Mutating a minibinder against an invasion associated locus B family protein

The target is an invasion associated locus B family protein from Xanthobacter autotrophicus, or possibly one domain of it. The site is mostly a surface of beta strands, mixing hydrophobic and charged side chains, bordered by loops and a helix.

Target sequence: MKFSASPWQKICQEIPERKKQVCVLTQVLGVENQAIAKVDIVEMQDEPKKRINISVPLGMRLQPGLRITLDKDPVNIPFVLCQPIQGGGATCIGDLEVDGSFIAKFRKANAVYLQMVNGTGRTLSLPISNADFGKAYDGPGMDAKVAMEQERKRMEEARAAAQQQEEQGKAALLKKGQELERAKAQGAQ

The starting binder has 66 residues and three helices: SEPSSFSFYNKYFQYFIFISILIRLIRDYPDDDYEEIKKFAEKISENFPPEVREKVEFIVKELSKE

Computed backbone of the complex, before any changes:
Amino acid sequence: MKFSASPWQKICQEIPERKKQVCVLTQVLGVENQAIAKVDIVEMQDEPKKRINISVPLGMRLQPGLRITLDKDPVNIPFVLCQPIQGGGATCIGDLEVDGSFIAKFRKANAVYLQMVNGTGRTLSLPISNADFGKAYDGPGMDAKVAMEQERKRMEEARAAAQQQEEQGKAALLKKGQELERAKAQGAQ
Amino acid sequence: SEPSSFSFYNKYFQYFIFISILIRLIRDYPDDDYEEIKKFAEKISENFPPEVREKVEFIVKELSKE
Repeated sequence: MKFSASPWQKICQEIPERKKQVCVLTQVLGVENQAIAKVDIVEMQDEPKKRINISVPLGMRLQPGLRITLDKDPVNIPFVLCQPIQGGGATCIGDLEVDGSFIAKFRKANAVYLQMVNGTGRTLSLPISNADFGKAYDGPGMDAKVAMEQERKRMEEARAAAQQQEEQGKAALLKKGQELERAKAQGAQ
Repeated sequence: SEPSSFSFYNKYFQYFIFISILIRLIRDYPDDDYEEIKKFAEKISENFPPEVREKVEFIVKELSKE
């Protein structure tokens, strides 16, 4: 089974009413090139309270909840909501208040796992990459509107590149067909 | 269990950062007025795709205290 983890990314949003930033440190976890979990650590500027928010697919057993294991130290994270809307991003969300001691353990851990219990009662363990955690956590983050615009441009460029690759493939196929027709005509001569 | 449920997340990743922000605001500031949180959520999601706005609305409603 092939696991993947995106780089940790910090994205921050101004909350005008509170005159503070809220920042989300996020990593996406995948299996066989499919994203299957999103891990968010959320903190408000100059407040010690932190929150961990984890999204996973429907179908997990709810009673066990989610678990993050920091080396040998488990942290149980209860599910708080499942959205059953089919095709509309149906997920279950785990949510827990954490503090600076959790961050300190996360930063120092050698092995971090997200664990969940599937519908058959088996535990799935997804490795969380924490090699870049401290650097991302300590960094300034990217403004949420800037991050959203960069992602919009990235998606636009990817769509254009895919369309160009498709058109190049069609052109190559047409050219090969024309070459075959020319070869037939020359052979008949 | 279905890969398509999380593919919605991949397609709309940039919007789901705001969902985590909203959950923080709902869960950690329980004295905040529900209508203010709802207005903030509507404001930040006004230009989101309709299916993402639906998810935002659902989460705000279900996680907010009565």

The structures and binding effects are all computed, so however plausible they look, none has been measured. A script picks the mutations, always in the binder, and applies them to the running best, initially the starting design.

Trial 1 makes F6Y and L63V. F6, in the N-terminal loop, lies against target A35 to A37, S55 to P57 and T91, while L63, in helix 3, rests on target V80 and L81. With these introduced, the predicted affinity falls. Y6 leaves that patch and hydrogen-bonds to target S4, V63 only grazes target L81, and binder K55 loses hydrogen bonds. Either the added hydroxyl or the shorter side chain could be responsible.

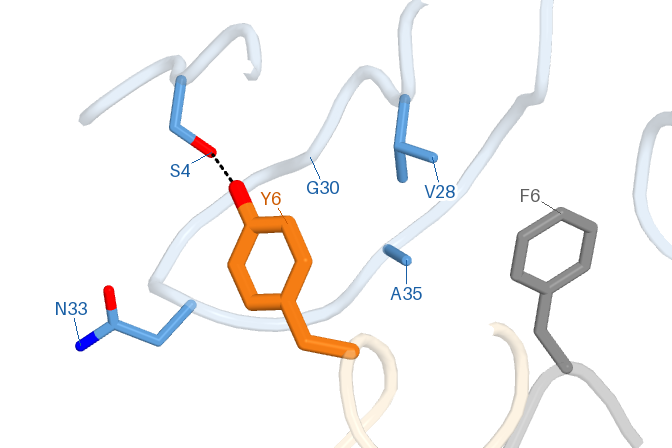
F6Y near target S4, V28 and A35, the old binder laid onto the new pose, with the old side chain gray, the new orange and target residues blue. These views use one predicted model apiece and draw its polar contacts as dashes; the discussion ignores those that don't recur across predictions.

Trial 2 pairs S1A with Y29R. S1 has no steady contact, whereas Y29, just after helix 1, sits against target R18, M44 and E47 and hydrogen-bonds to E47. Carrying these, the binder is predicted to interact more weakly than the running best. A1 stays free, and R29 keeps only target R18. Trading an aromatic ring for a positive charge beside another arginine is the likely cost.

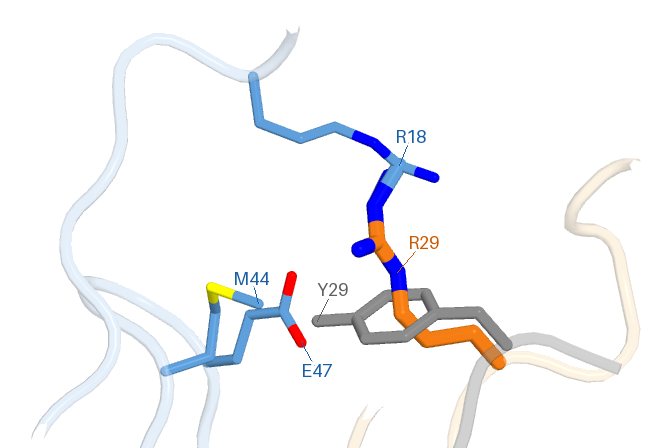
Y29R with target R18, M44 and E47.

Trial 3 brings K11A and L63A. K11, in the N-terminal loop, brushes target M155, and L63 covers target V80 and L81. Together they likely disfavor complex formation strongly. No reliable binding arrangement emerges. K11 has little contact to lose, so I suspect the truncated leucine, though it is not tested alone.

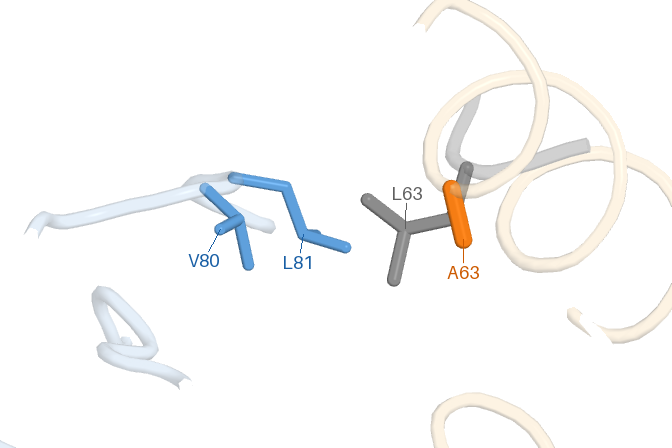
L63A with target V80 and L81.

Trial 4 makes Q14P and D32L. Q14, early in helix 1, meets target M148 and E151, and the loop residue D32 forms a salt bridge with target R18. With both introduced, the computed affinity holds about steady, and the pair is not kept. P14 retains target E151, L32 leans on target R18, and binder D31 takes over the salt bridge, which may compensate. Proline is often tolerated near the start of a helix.

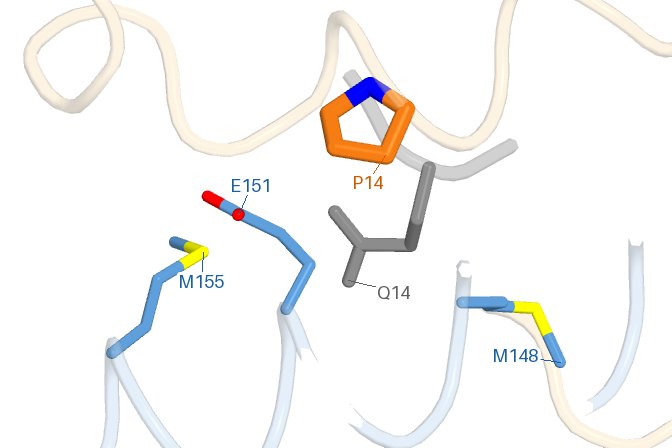
Q14P with target M148, E151 and M155.

Trial 5 combines S20A with L63V. S20, midway along helix 1, hydrogen-bonds to target D40 and N53, and L63 lies on target V80 and L81. This binder's predicted interaction is far weaker than that of the running best, and it cannot be placed with confidence. L63V did less harm in trial 1, with a different partner, which points toward the missing serine hydroxyl.

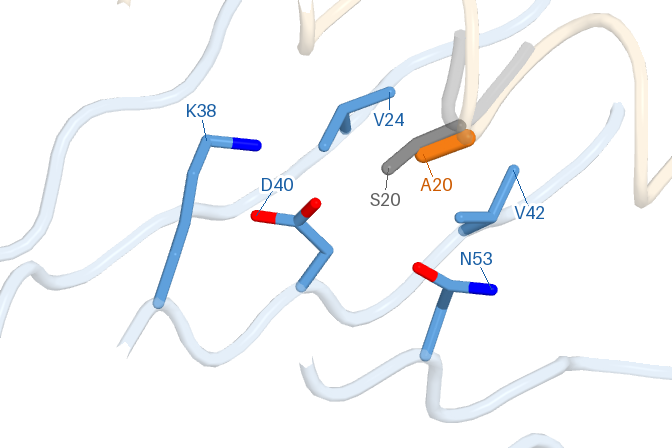
S20A with target K38, D40 and N53.

Trial 6 tests F8Y and F16D. F8, in the N-terminal loop, rests on target G88 and G89, while F16, in helix 1, hardly reaches target K38. These mutations likely leave complex formation about unaffected and are not kept. Y8 finds no steady partner, and D16 settles against target K38, where a negative charge is reasonable. Binder F6 also leaves target A35 to A37, suggesting that this loop's contacts are negotiable.

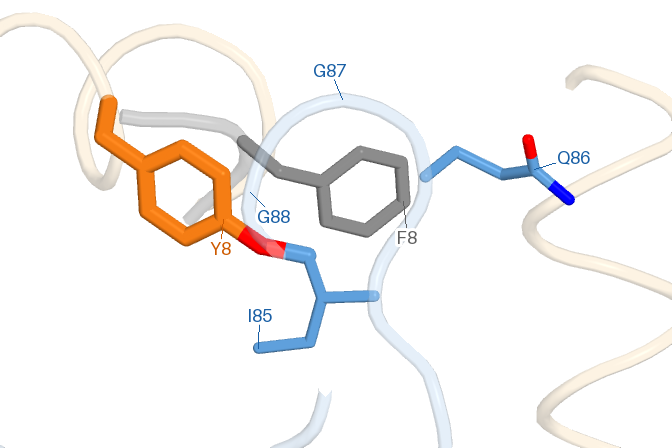
F8Y near target I85 to G88, the old binder laid onto the new pose.

Trial 7 makes R27L and E62P. R27, late in helix 1, forms a salt bridge with target D95 while lying against the like-charged target R51. E62, in helix 3, touches target L81. With these introduced, the predicted affinity drops sharply. The model finds no dependable pose. Leucine cannot make the salt bridge, and proline probably distorts helix 3, so either could explain it.

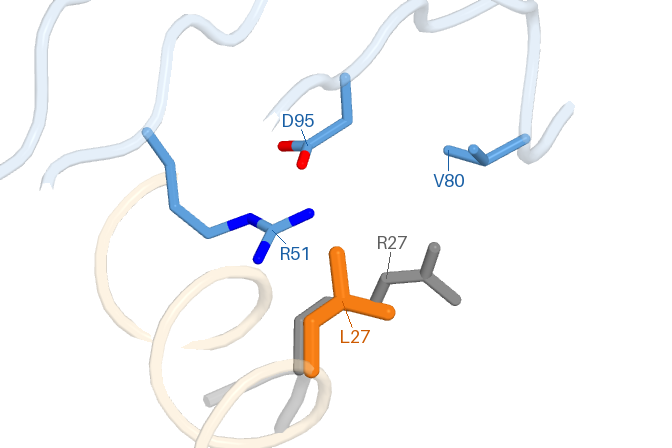
R27L with target R51, V80 and D95.

Trial 8 pairs R27I with I59Q. R27 bridges to target D95, and I59, in helix 3, contacts target L81. Carrying both, the binder is expected to interact far more weakly than the running best. Its position on the target becomes uncertain. The pair removes a charge from a charged region and puts an amide against a hydrophobic one, and both may hurt.

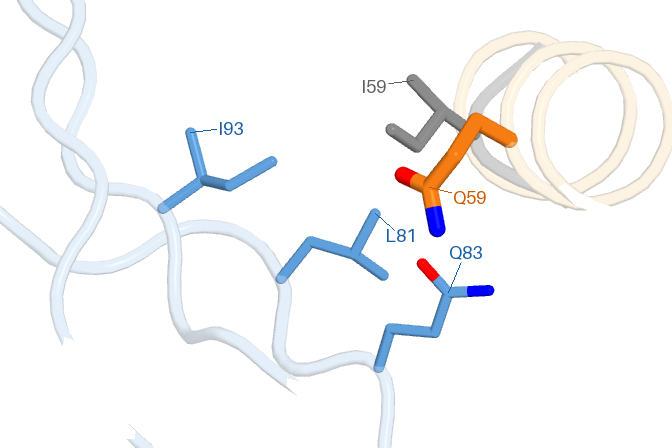
I59Q with target L81, Q83 and I93, the variant laid onto the earlier design's pose.

Trial 9 brings F6L and R27P. F6 occupies the patch around target A35 and V56, and R27 pairs with target D95. The combination likely disfavors complex formation heavily, with no trustworthy complex to inspect. Proline would both remove the salt bridge and strain helix 1. Every replacement of R27 has fared badly, which implicates the arginine, although each came with another mutation.

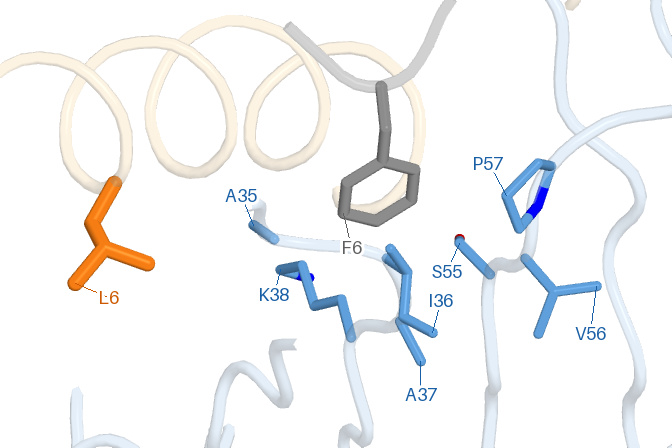
F6L with target A35 to K38 and S55 to P57, the variant laid onto the earlier design's pose.

Trial 10 makes F18I and S20V in helix 1. F18 lies against target Q13, A144 and M148, and S20 bonds to target D40 and N53. With these introduced, the modelled affinity falls steeply. The docking is no longer convincing. Valine, like alanine, lacks the hydroxyl, consistent with a need for hydrogen bonding here, but losing the F18 ring may also contribute.

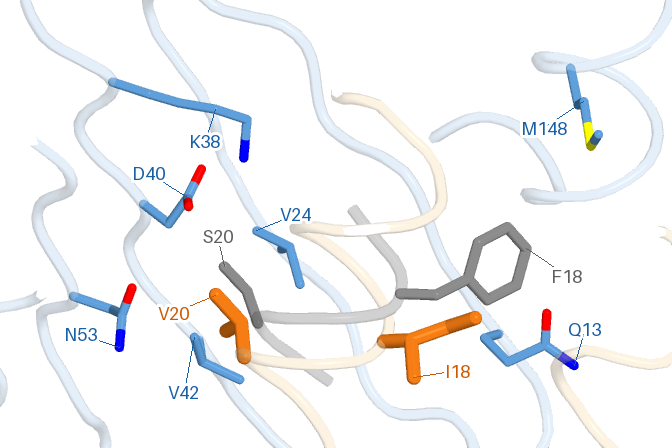
S20V and F18I with target Q13, D40, N53 and M148.

Trial 11 tests F13L and F48W. F13, in helix 1, spans target T26, V28 and K38, and the loop residue F48 touches target M148. The resulting interaction is predicted to be weaker than that of the running best. W48 still meets target M148, but L13 keeps only target V28. The leucine probably covers too little of the sheet.

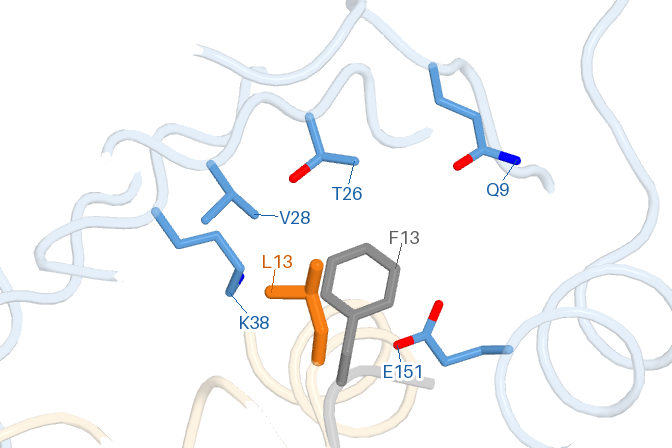
F13L with target T26, V28 and K38.

Trial 12 makes E54Q and F58Q in helix 3. E54 touches target I85, and F58 lies across target L81, Q83 and P84. The pair likely disfavors complex formation. Neither glutamine holds a steady contact, and the binder shifts. I would guess that the lost aromatic packing matters more, but the effects are not separated.

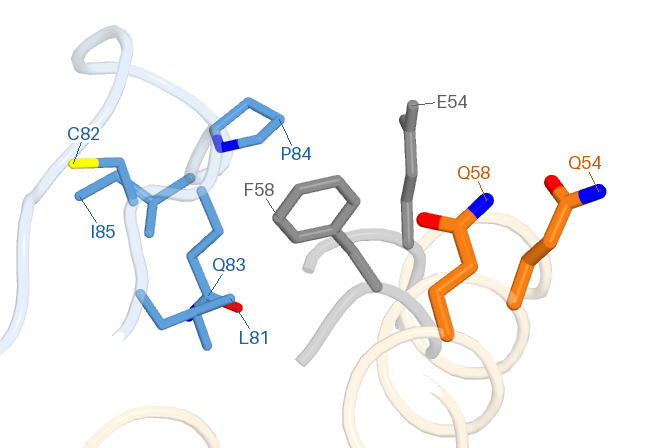
F58Q and E54Q with target L81 to I85.

Trial 13 combines L25I and E36A. L25, in helix 1, skims target I15 and M44, and E36, in helix 2, sits near the like-charged target E17. With both introduced, the predicted affinity is essentially unchanged, so the running best stays. I25 only grazes target R18 and M44, and A36 has no steady contact. Both positions seem peripheral, and relieving the repulsion brings no evident gain.

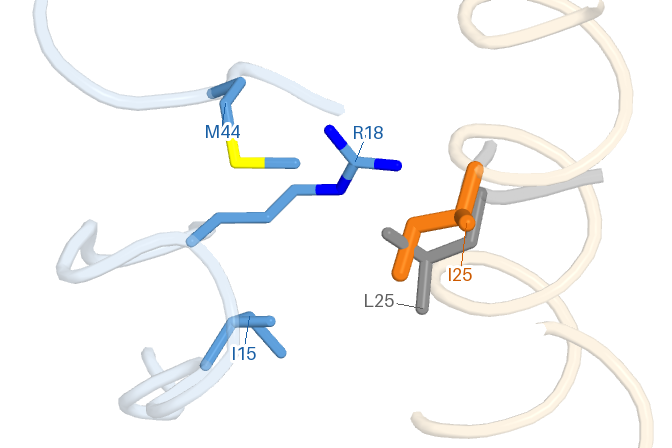
L25I with target I15, R18 and M44.

Trial 14 makes F8L and I17T. F8 rests on target G88 and G89, and I17, in helix 1, touches target I11. Carrying these, the binder forms a stronger predicted interaction and becomes the running best. The pose shifts, L8 moves to target S4, and binder F13 picks up target A35 and A37 as binder F6 leaves them. T17 keeps target I11, adds V24 and hydrogen-bonds to K38. Threonine plausibly suits this mixed surface by offering both a methyl and a hydroxyl, though the credit belongs to the pair.

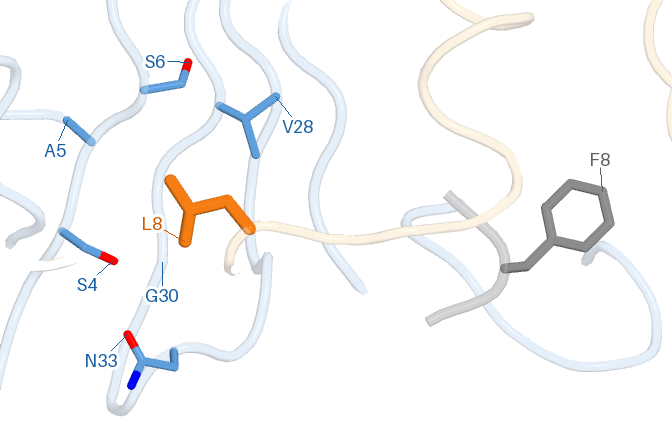
F8L near target S4 to S6 and V28, the old binder laid onto the new pose.

Trial 15, on this new background, brings Y12L and Y15G in helix 1. Y12 lies on target I85, and Y15 on target M148. These likely disfavor complex formation severely, and no credible pose remains. Two aromatic contacts go at once, and glycine tends to destabilize helices, so packing and folding may both suffer.

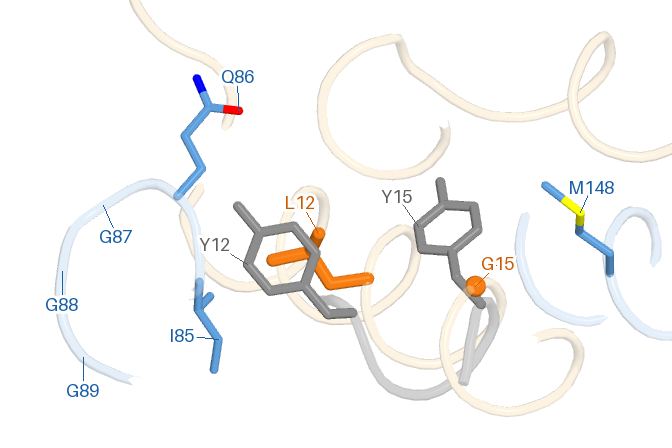
Y12L and Y15G with target I85 to G89 and M148.

Trial 16 pairs F16Y with F40L. F16 now touches target K38 and S55, and F40, in helix 2, covers target I15 and P16. With these introduced, the computed affinity falls. Y16 keeps target K38 and reaches I85 and T91, while L40 loses target P16. The binder shifts, and its F13 loses target V28, A35 and A37, which may outweigh the tyrosine's new contacts.

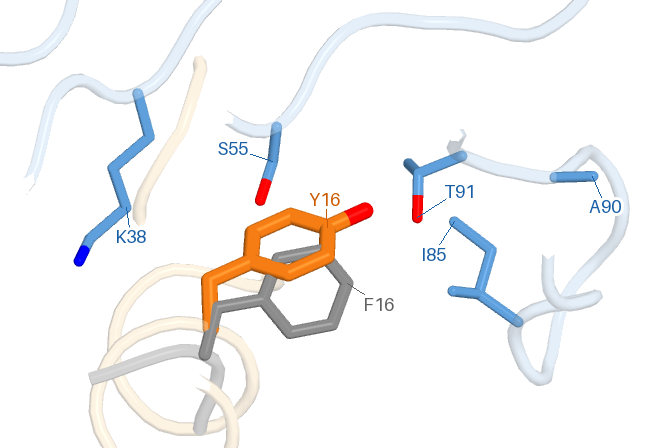
F16Y with target K38, S55, I85 and T91.

Trial 17 makes Q14F and R24Y in helix 1. Q14 now touches only target E151. R24 lies against target V42 and K49, hydrogen-bonds to the K49 backbone and forms a salt bridge with target E47. Carrying both, the binder is predicted to interact more strongly, and it becomes the running best. F14 covers target A147, M148 and E151. Y24 fits among target V22, V42 to M44 and K49 to R51, hydrogen-bonding to the backbone of M44 and K49. The added packing from the rings probably outweighs the lost salt bridge, though neither mutation is isolated.

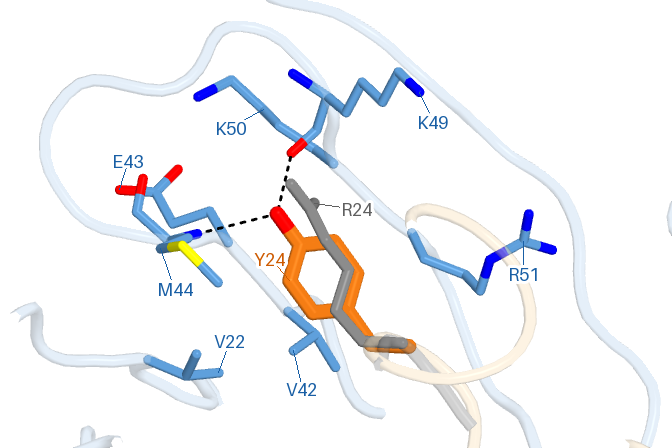
R24Y with target V22, V42 to M44 and K49 to R51.

The best design overall carries F8L, Q14F, I17T and R24Y, and is predicted to bind far better than the start, with a confidently modelled interface: SEPSSFSLYNKYFFYFTFISILIYLIRDYPDDDYEEIKKFAEKISENFPPEVREKVEFIVKELSKE

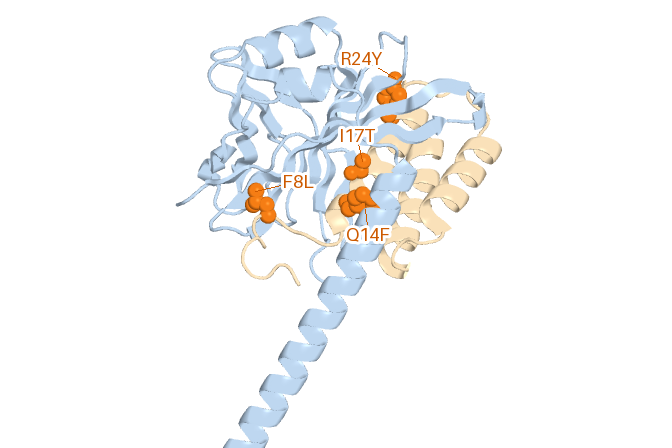
The whole final complex, target pale blue and binder pale orange, with side chains that differ from the start as orange spheres.

The predictions favor a binder whose first helix carries most of the interface, with the caveat that all mutations came in pairs. They favor aromatics at binder positions 12 to 15 and 18, covering the target's sheet, its I85 loop and its helix around M148, and a tyrosine at 24 that both packs and bonds to target backbone. Small hydroxyl side chains suit 17 and 20, facing target K38 and D40, and arginine suits 27, opposite target D95. At the flanks, they favor keeping binder Y29 against target R18 and M44, and hydrophobic bulk at 58, 59 and 63 over target L81 and Q83. The things to avoid appear to be shrinking these hydrophobic contacts, removing the hydroxyl at 20 or the charge at 27, placing a positive charge beside target R18, and putting glycine or proline well inside a helix.